The target here is a DUF4325 domain-containing protein from bacteria, a small domain whose family name simply marks its function as uncharacterised. The binder is a nanobody (VHH). Residues are numbered sequentially along each chain as shown, not by an antibody scheme.

Target sequence: MIIQLNKFGTTLTSRQDGKEACNAYSSTLGSVADNEEIKIDFDGVVTFTPSWADEFITPILKIYGNRVKLMSTNNPSVNATLKLLAKIG

The site on the target combines a greasy patch with a charged and polar rim. Target residues I57, L61, L82, L85 and A86 lie in helices, and V68 and L70 lie in a strand beside them. Around this patch sit the lysines K69, K83 and K87, and the polar residues N66, S72, T73, N74 and N79.

Starting binder sequence: QVQLVESGGGSVQAGGSLRLSCVASGDIDSFLLLGWFRQAPGKEREGVAALSWFLKSPYYADSVKGRFTVSLDNAKNTVYLQMNSLKPEDTALYYCAAEDSTSSEELDAGEYDYWGQGTQVTVSA

Folding the sequences together gives this model.
Amino acid sequence: MIIQLNKFGTTLTSRQDGKEACNAYSSTLGSVADNEEIKIDFDGVVTFTPSWADEFITPILKIYGNRVKLMSTNNPSVNATLKLLAKIG
Amino acid sequence: QVQLVESGGGSVQAGGSLRLSCVASGDIDSFLLLGWFRQAPGKEREGVAALSWFLKSPYYADSVKGRFTVSLDNAKNTVYLQMNSLKPEDTALYYCAAEDSTSSEELDAGEYDYWGQGTQVTVSA
């Protein structure tokens, strides 16, 4: 399964929007097979913040664990956010 | 300016163990991927083990699963490769690598921008 974050917009900044995006995707996540990988696709994202990421990515990690993968990106906003969340998590 | 320095290589008999260390000159937690690669004479460099710092997930080549363990000690700014049950085919120059961008191809050498100079591991029959 590939989750294209650009379907939620290019500026992913508010905690509330991240929570709503996670809730909206929950039924689709429920259909994922037991050993199927879940890949996060950052293509098209311009701004990505810890508040949005913590409401969307963190719950998925809690449920699916090591089945979650993060696809390659050169976007400095994404990589800085991931580094920050890695330090405080 | 990040430099990676490997140590802990040496010669052992088959069945033995070694622990490789890789010390970063900058903060090792400024990377999203940490990996170990190896190259034997006449062969291409291959991914051995990797650690995704954000996901806290290790990845291993099939040839080393169950024998090798990658780990991180953030307080010592060091990534380790514990190598158990060593075989002659594990003989290679072992490289530490790091990357400050996320990737789902954790064992692909092309995903890593920062490399150490390598430490030799020799396993005799």

The starting nanobody is modelled as reaching this site with all three CDRs. In CDR1, D29 lies against target K87, the backbone of S30 hydrogen-bonds to K83, and L32 packs against N79, L82 and K83. In CDR2, W53 touches A86, F54 fills the greasy patch, and L55 covers L61, V68 and L70. In CDR3, residues 100 to 104 run along K83, N79, L70, S72 and K69, while E106 forms a salt bridge with K69. Both the structures and the verdicts on binding below are computed, not measured: a model scores each predicted interface.

Candidate 1 carries one change in CDR2, W53L. It comes out ahead in the prediction and becomes the current lead. In the start, W53 packs against target A86; L53 makes only marginal contact with the same alanine. The interface therefore improves while losing contact here, which suggests that a large aromatic side chain is not needed at this edge of the site.

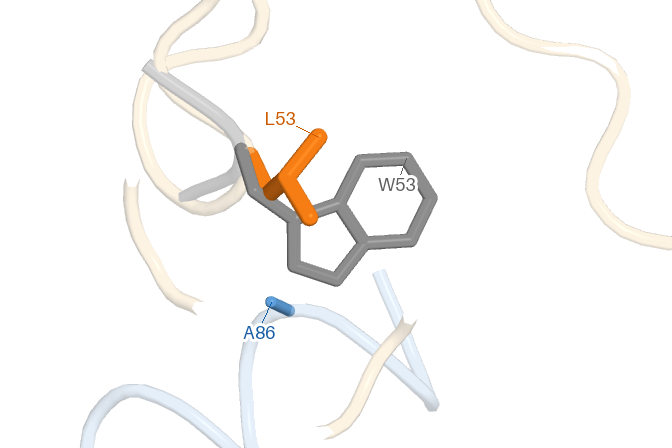
W53L beside target residue A86, with the old side chain in gray, the new one in orange and the target in blue. In every panel, a dashed line is a polar contact in that particular model; the description keeps to bonds found in a majority of the models.

Candidate 2 combines D29W and S30D in CDR1 with L55W in CDR2. Predicted binding is far weaker, and the current lead stays. Before the changes, D29 packs against K87, the backbone of S30 bonds to K83, and L55 covers L61, V68 and L70. Afterwards the model cannot place the binder reliably, so there are no new contacts to interpret. Two bulky tryptophans may be hard to fit, but the changes arrive together and none can be singled out.

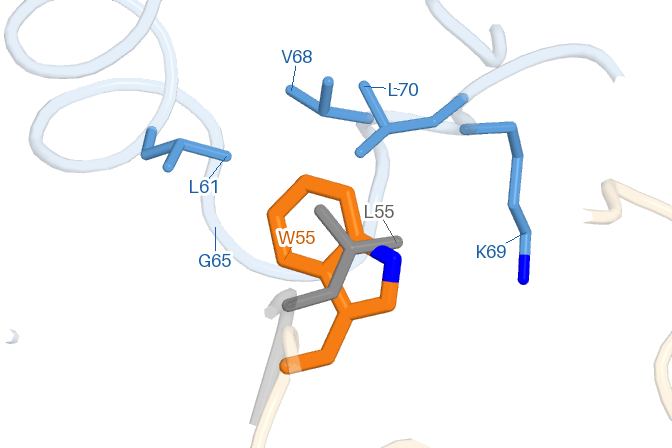
L55W near target residues L61, V68, K69 and L70.

Candidate 3 makes a single change at the same CDR2 position, L55T. By the model it is less likely to bind, and it is not carried forward. L55 packs on L61, V68 and L70, whereas T55 keeps only L61. Some contacts appear elsewhere: S57 reaches N66, Y59 reaches K69, and the side chain of T102 bonds to the backbone of L70. S103, however, loses its hydrogen bond to S72. The likely reason for the drop is that threonine is smaller and more polar than leucine, so it covers less of a greasy surface.

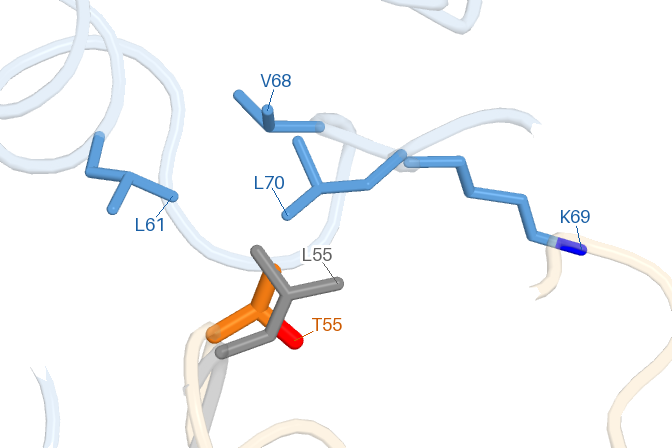
L55T near target residues L61, V68, K69 and L70.

Candidate 4 joins D29E and S30N in CDR1 to T102S in CDR3. The modelled interface deteriorates, and the lead is unchanged. E29 still lies against K87. N30 bonds to K87 through its side chain, replacing the backbone bond from S30 to K83. At 102, threonine's packing on L70 and L82 disappears; serine keeps the backbone bond to N79 and adds a side-chain bond to the backbone of M71. S104 also loses its packing on K69. Serine's smaller side chain could explain the lost greasy contact, though the three changes cannot be separated.

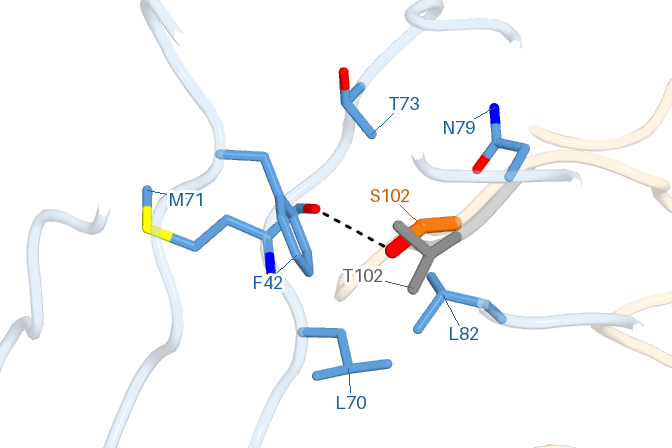
T102S near target residues L70, M71, N79 and L82.

Candidate 5 brings together L32Q in CDR1 with F54W and S57H in CDR2. It falls far behind in the prediction, so the lead stays. Q32 gives up the packing of L32 on N79, L82 and K83. W54 shifts towards N79, L82, K83 and A86, leaving I57, L61, L70 and L85. H57 gains contacts with G65 and N66, and T102 and S103 pick up new hydrogen bonds, but D29 loses K87 and S30 loses K83. Putting polar glutamine where leucine met a greasy surface may contribute; the share of each change is unknown.

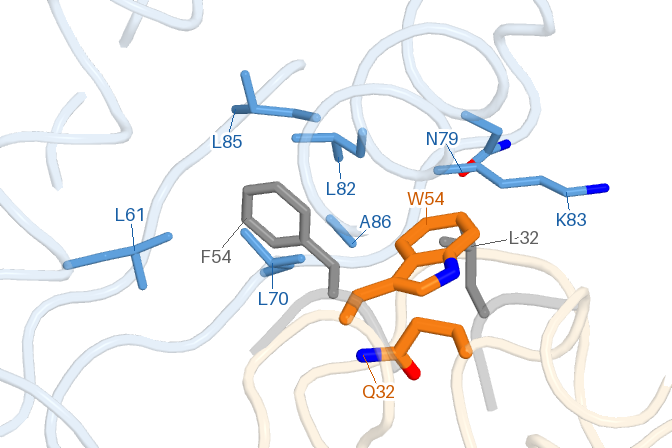
F54W and L32Q near target residues L70, N79, L82, K83 and A86.

Candidate 6 tests S104F alone, in CDR3. Predicted binding is weaker, and the lead keeps S104. Serine packs on K69 and shares a backbone hydrogen bond with L70. Phenylalanine retains both and adds M71, while neighbouring T102 now touches S72. The contacts do not explain the loss; the sheer size of the new ring may carry a cost they do not show.

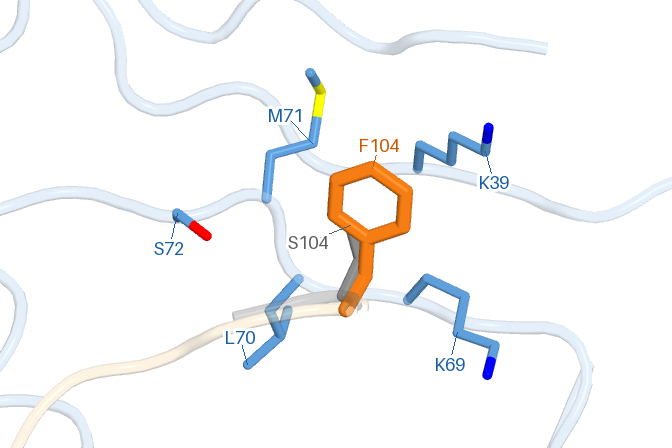
S104F near target residues K69, L70, M71 and S72.

Candidate 7 combines S30D in CDR1 with S101Q and T102P in CDR3. It is more likely to bind, by the model, and becomes the current lead. D30 keeps the backbone bond to K83. Q101 trades the hydrogen bond of S101 to N79 for packing on N74. P102 holds L70 and L82 and adds T73, though it loses the backbone bond to N79. S104 gains a backbone bond to K69, while contacts from L32 to N79, D100 to K83 and S103 to S72 are lost. Nonpolar proline plausibly suits the greasy part of this surface, but the gain belongs to the set of three.

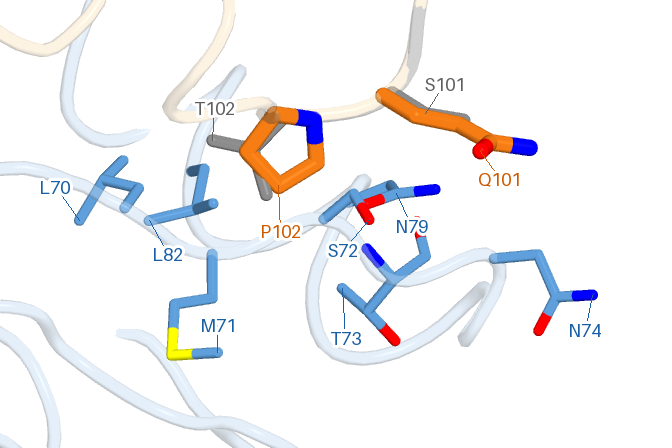
T102P and S101Q near target residues L70, T73, N74, N79 and L82.

Candidate 8 pairs L32I in CDR1 with P102A in CDR3. It comes out behind in the prediction, and the lead remains as it is. I32 keeps L82 and K83 and also touches N79. A102 loses the packing on T73 and L82 but forms backbone bonds to T73 and N79. D30 gains a salt bridge with K87, Q101 reaches N79 and S103 bonds to S72, while S104 no longer packs on K69. One possible reason is that alanine is smaller than proline and covers less surface; on the whole, the contacts leave the result largely unexplained.

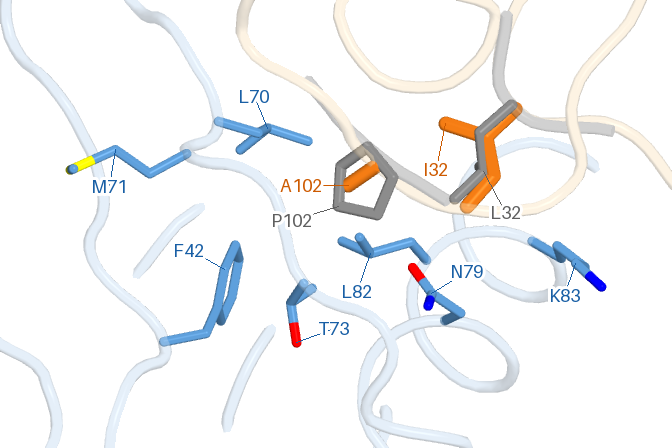
P102A and L32I near target residues L70, T73, N79, L82 and K83.

Candidate 9 sets F54W in CDR2 alongside S104D in CDR3. The modelled interface deteriorates sharply, and neither change is kept. In the lead, F54 packs across I57, L61, L70, L82, L85 and A86, and S104 contacts K69 and L70. With both changes the model finds no placement it trusts, so the contacts cannot say why. Tryptophan's larger ring system may fit poorly where phenylalanine sits, but S104D is an equally open suspect.

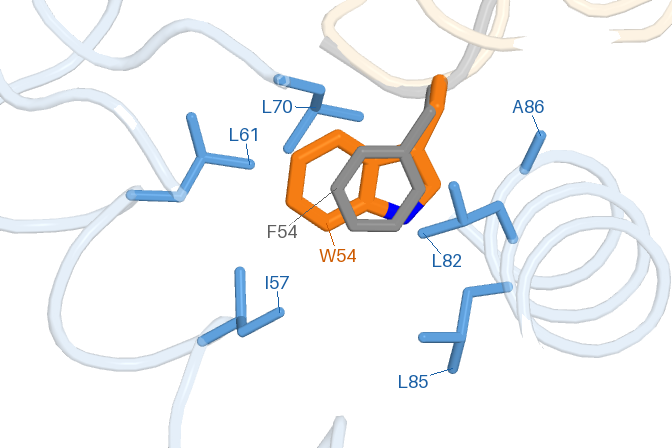
F54W near target residues I57, L61, L70, L82, L85 and A86.

Candidate 10 returns an aromatic side chain to CDR2 through the single change L53Y. By the model it is less likely to bind, and L53 stays. Tyrosine packs on A86, which leucine only grazes. More contact with the target thus goes with a poorer prediction, as it does when W53 is compared with L53. The contacts do not explain it, though the pattern again suggests that a large ring is unwelcome here.

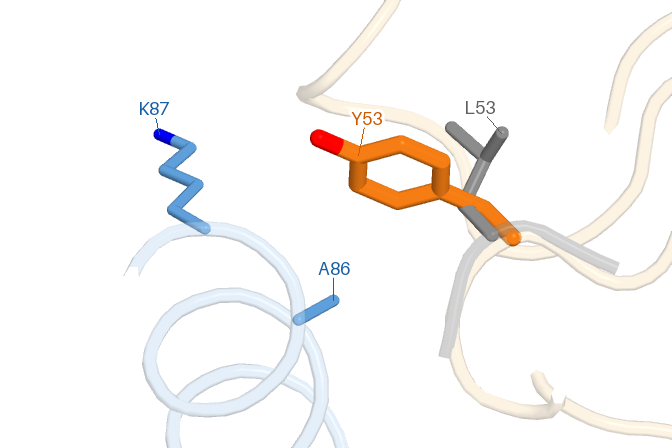
L53Y near target residues A86 and K87.

Candidate 11 puts L32T in CDR1 together with S103V in CDR3. Predicted binding is much weaker, and the lead is retained. L32 had packed on L82 and K83, and S103 had only brushed L70 and S72. No dependable pose comes back for the changed binder. Threonine is less greasy than leucine, which may matter beside L82, but the two changes are not tested apart.

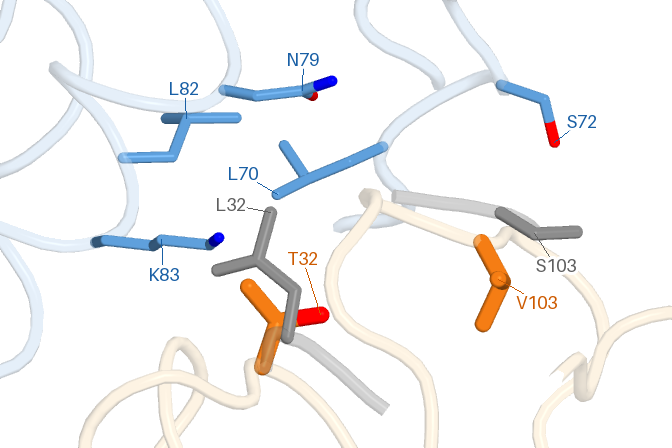
L32T and S103V near target residues L70, S72, L82 and K83.

Candidate 12 joins F54L in CDR2 to P102V in CDR3. It comes out behind, and the lead stands. L54 keeps most of the greasy patch but loses I57. V102 holds L70 and L82, gives up T73 and gains a backbone bond to N79. D30 forms a salt bridge with K87, and D100 forms both a salt bridge and a backbone bond with K83. Against that, L55 loses V68 and L70, and S104 loses its backbone bond to K69. Leucine lacks phenylalanine's broad aromatic ring, which may leave the patch less well filled.

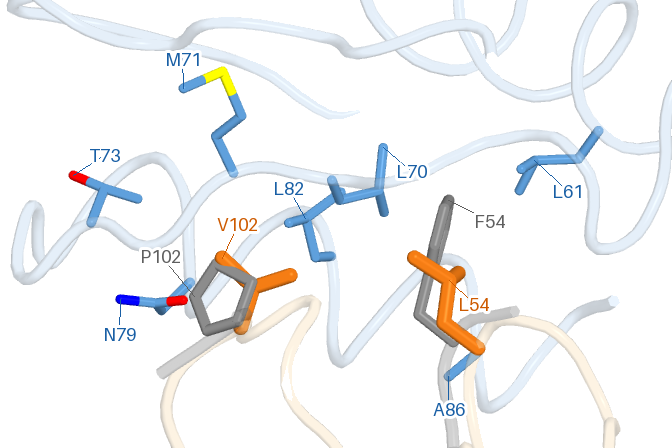
F54L and P102V near target residues L61, L70, T73, N79, L82 and A86.

Candidate 13 alters three neighbours in CDR3: D100Y, Q101N and P102D. The prediction drops a long way, and none of them is adopted. Y100 finds no lasting contact on the target. N101 bonds to N79 instead of packing on N74, and D102 keeps L70 but loses T73 and L82. Elsewhere, L55 gains K69 and S104 gains K39, while D29 loses K87 and S104 loses its backbone bond to K69. A charged aspartate is a plausible mismatch for the greasy surface that P102 covers, though the changes act together.

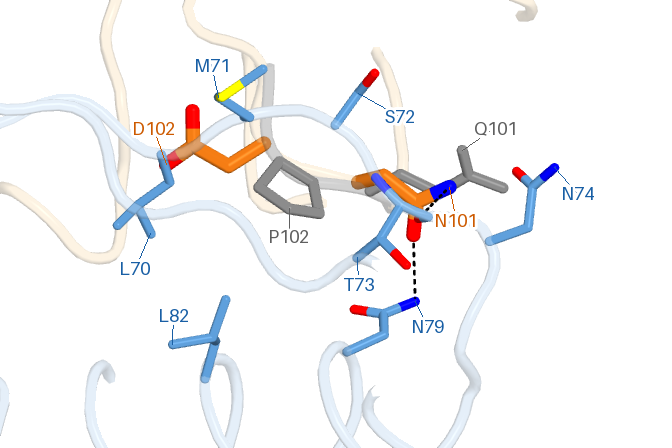
P102D and Q101N near target residues L70, T73, N74, N79 and L82.

Candidate 14 changes only K56Y in CDR2. It is far less likely to bind, by the model, and K56 remains. Both side chains hydrogen-bond to the backbone of A86, and with tyrosine present D30 even gains a salt bridge with K87. Nothing in these contacts accounts for so large a fall.

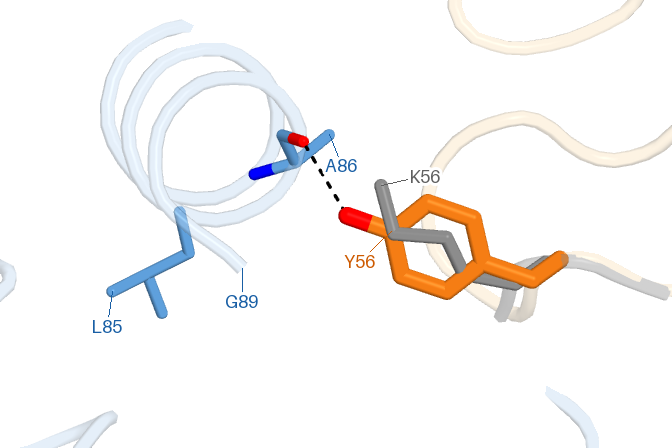
K56Y near target residues L85, A86 and G89.

Candidate 15 pairs D29S in CDR1 with S104P in CDR3. The modelled interface improves, and this becomes the current lead. S29 only skims K87, which D29 had packed against, while neighbouring D30 now forms a salt bridge with that lysine. P104 keeps the backbone bond to K69, loses the packing there and the backbone pairing with L70, and packs on L70 and M71 instead. Nonpolar proline may suit those two greasy residues, but the pair shares the credit.

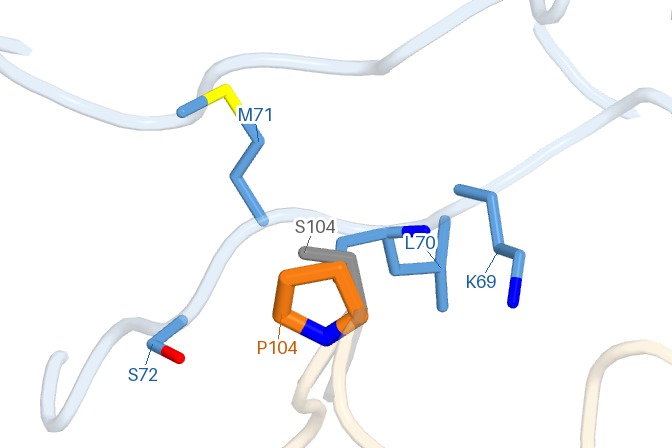
S104P near target residues K69, L70 and M71.

Candidate 16 combines D30W in CDR1, L55P in CDR2 and E106Q in CDR3. Predicted binding is far weaker, and the lead is kept. W30 retains the backbone bond to K83 but not the salt bridge with K87, and Q106 merely grazes K69 where E106 had a salt bridge. P55 trades V68 for L61. Q101, P102 and E111 gain contacts with T73 and S72, while K56 loses its bond to A86 and P104 its packing on L70. Removing two negative charges that face lysines is a likely part of the cause.

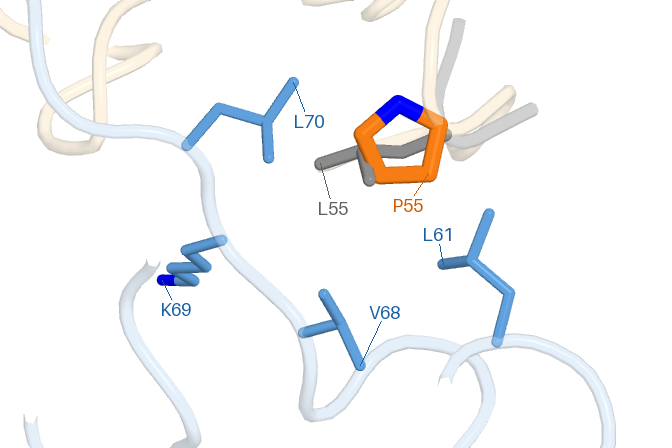
L55P near target residues L61, V68 and L70.

The best design overall is candidate 15, which carries D29S, S30D, W53L, S101Q, T102P and S104P, and its predicted binding is far stronger than that of the start.

Best binder sequence: QVQLVESGGGSVQAGGSLRLSCVASGDISDFLLLGWFRQAPGKEREGVAALSLFLKSPYYADSVKGRFTVSLDNAKNTVYLQMNSLKPEDTALYYCAAEDQPSPEELDAGEYDYWGQGTQVTVSA

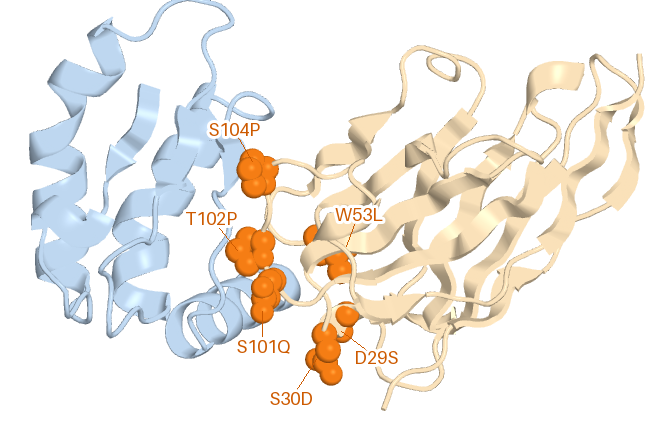
The whole complex, with the target in pale blue, the binder in pale orange and the side chains that differ from the start as orange spheres.

What this target wants, as far as the predictions favor anything, is a greasy centre held by negative charges at its lysine rim. F54 is the core, spreading over I57, L70, L82 and L85; tryptophan and leucine there both go with losses, though always beside other changes. L55 should stay leucine to cover V68 and L70: threonine alone is worse, and tryptophan and proline appear only in losing combinations. L32 also looks best as leucine against L82 and K83, with the same caution about combined changes.

At 53 the evidence is cleaner, since leucine is favored over both tryptophan and tyrosine in single changes. K56 is worth keeping too, although its contacts do not show why. Acids suit the rim: D30 faces K83 and K87, and E106 pairs with K69, but neither is tested alone. In CDR3, proline at 102 and 104 belongs to improving sets, alongside Q101 packing on N74. Phenylalanine at 104 is worse by itself, at least in place of serine. The things to avoid are polar or charged side chains facing L70 and L82, large rings at 53, and the loss of acids beside the lysines. Extra contacts alone are a poor guide, since several candidates gain them and still fall behind.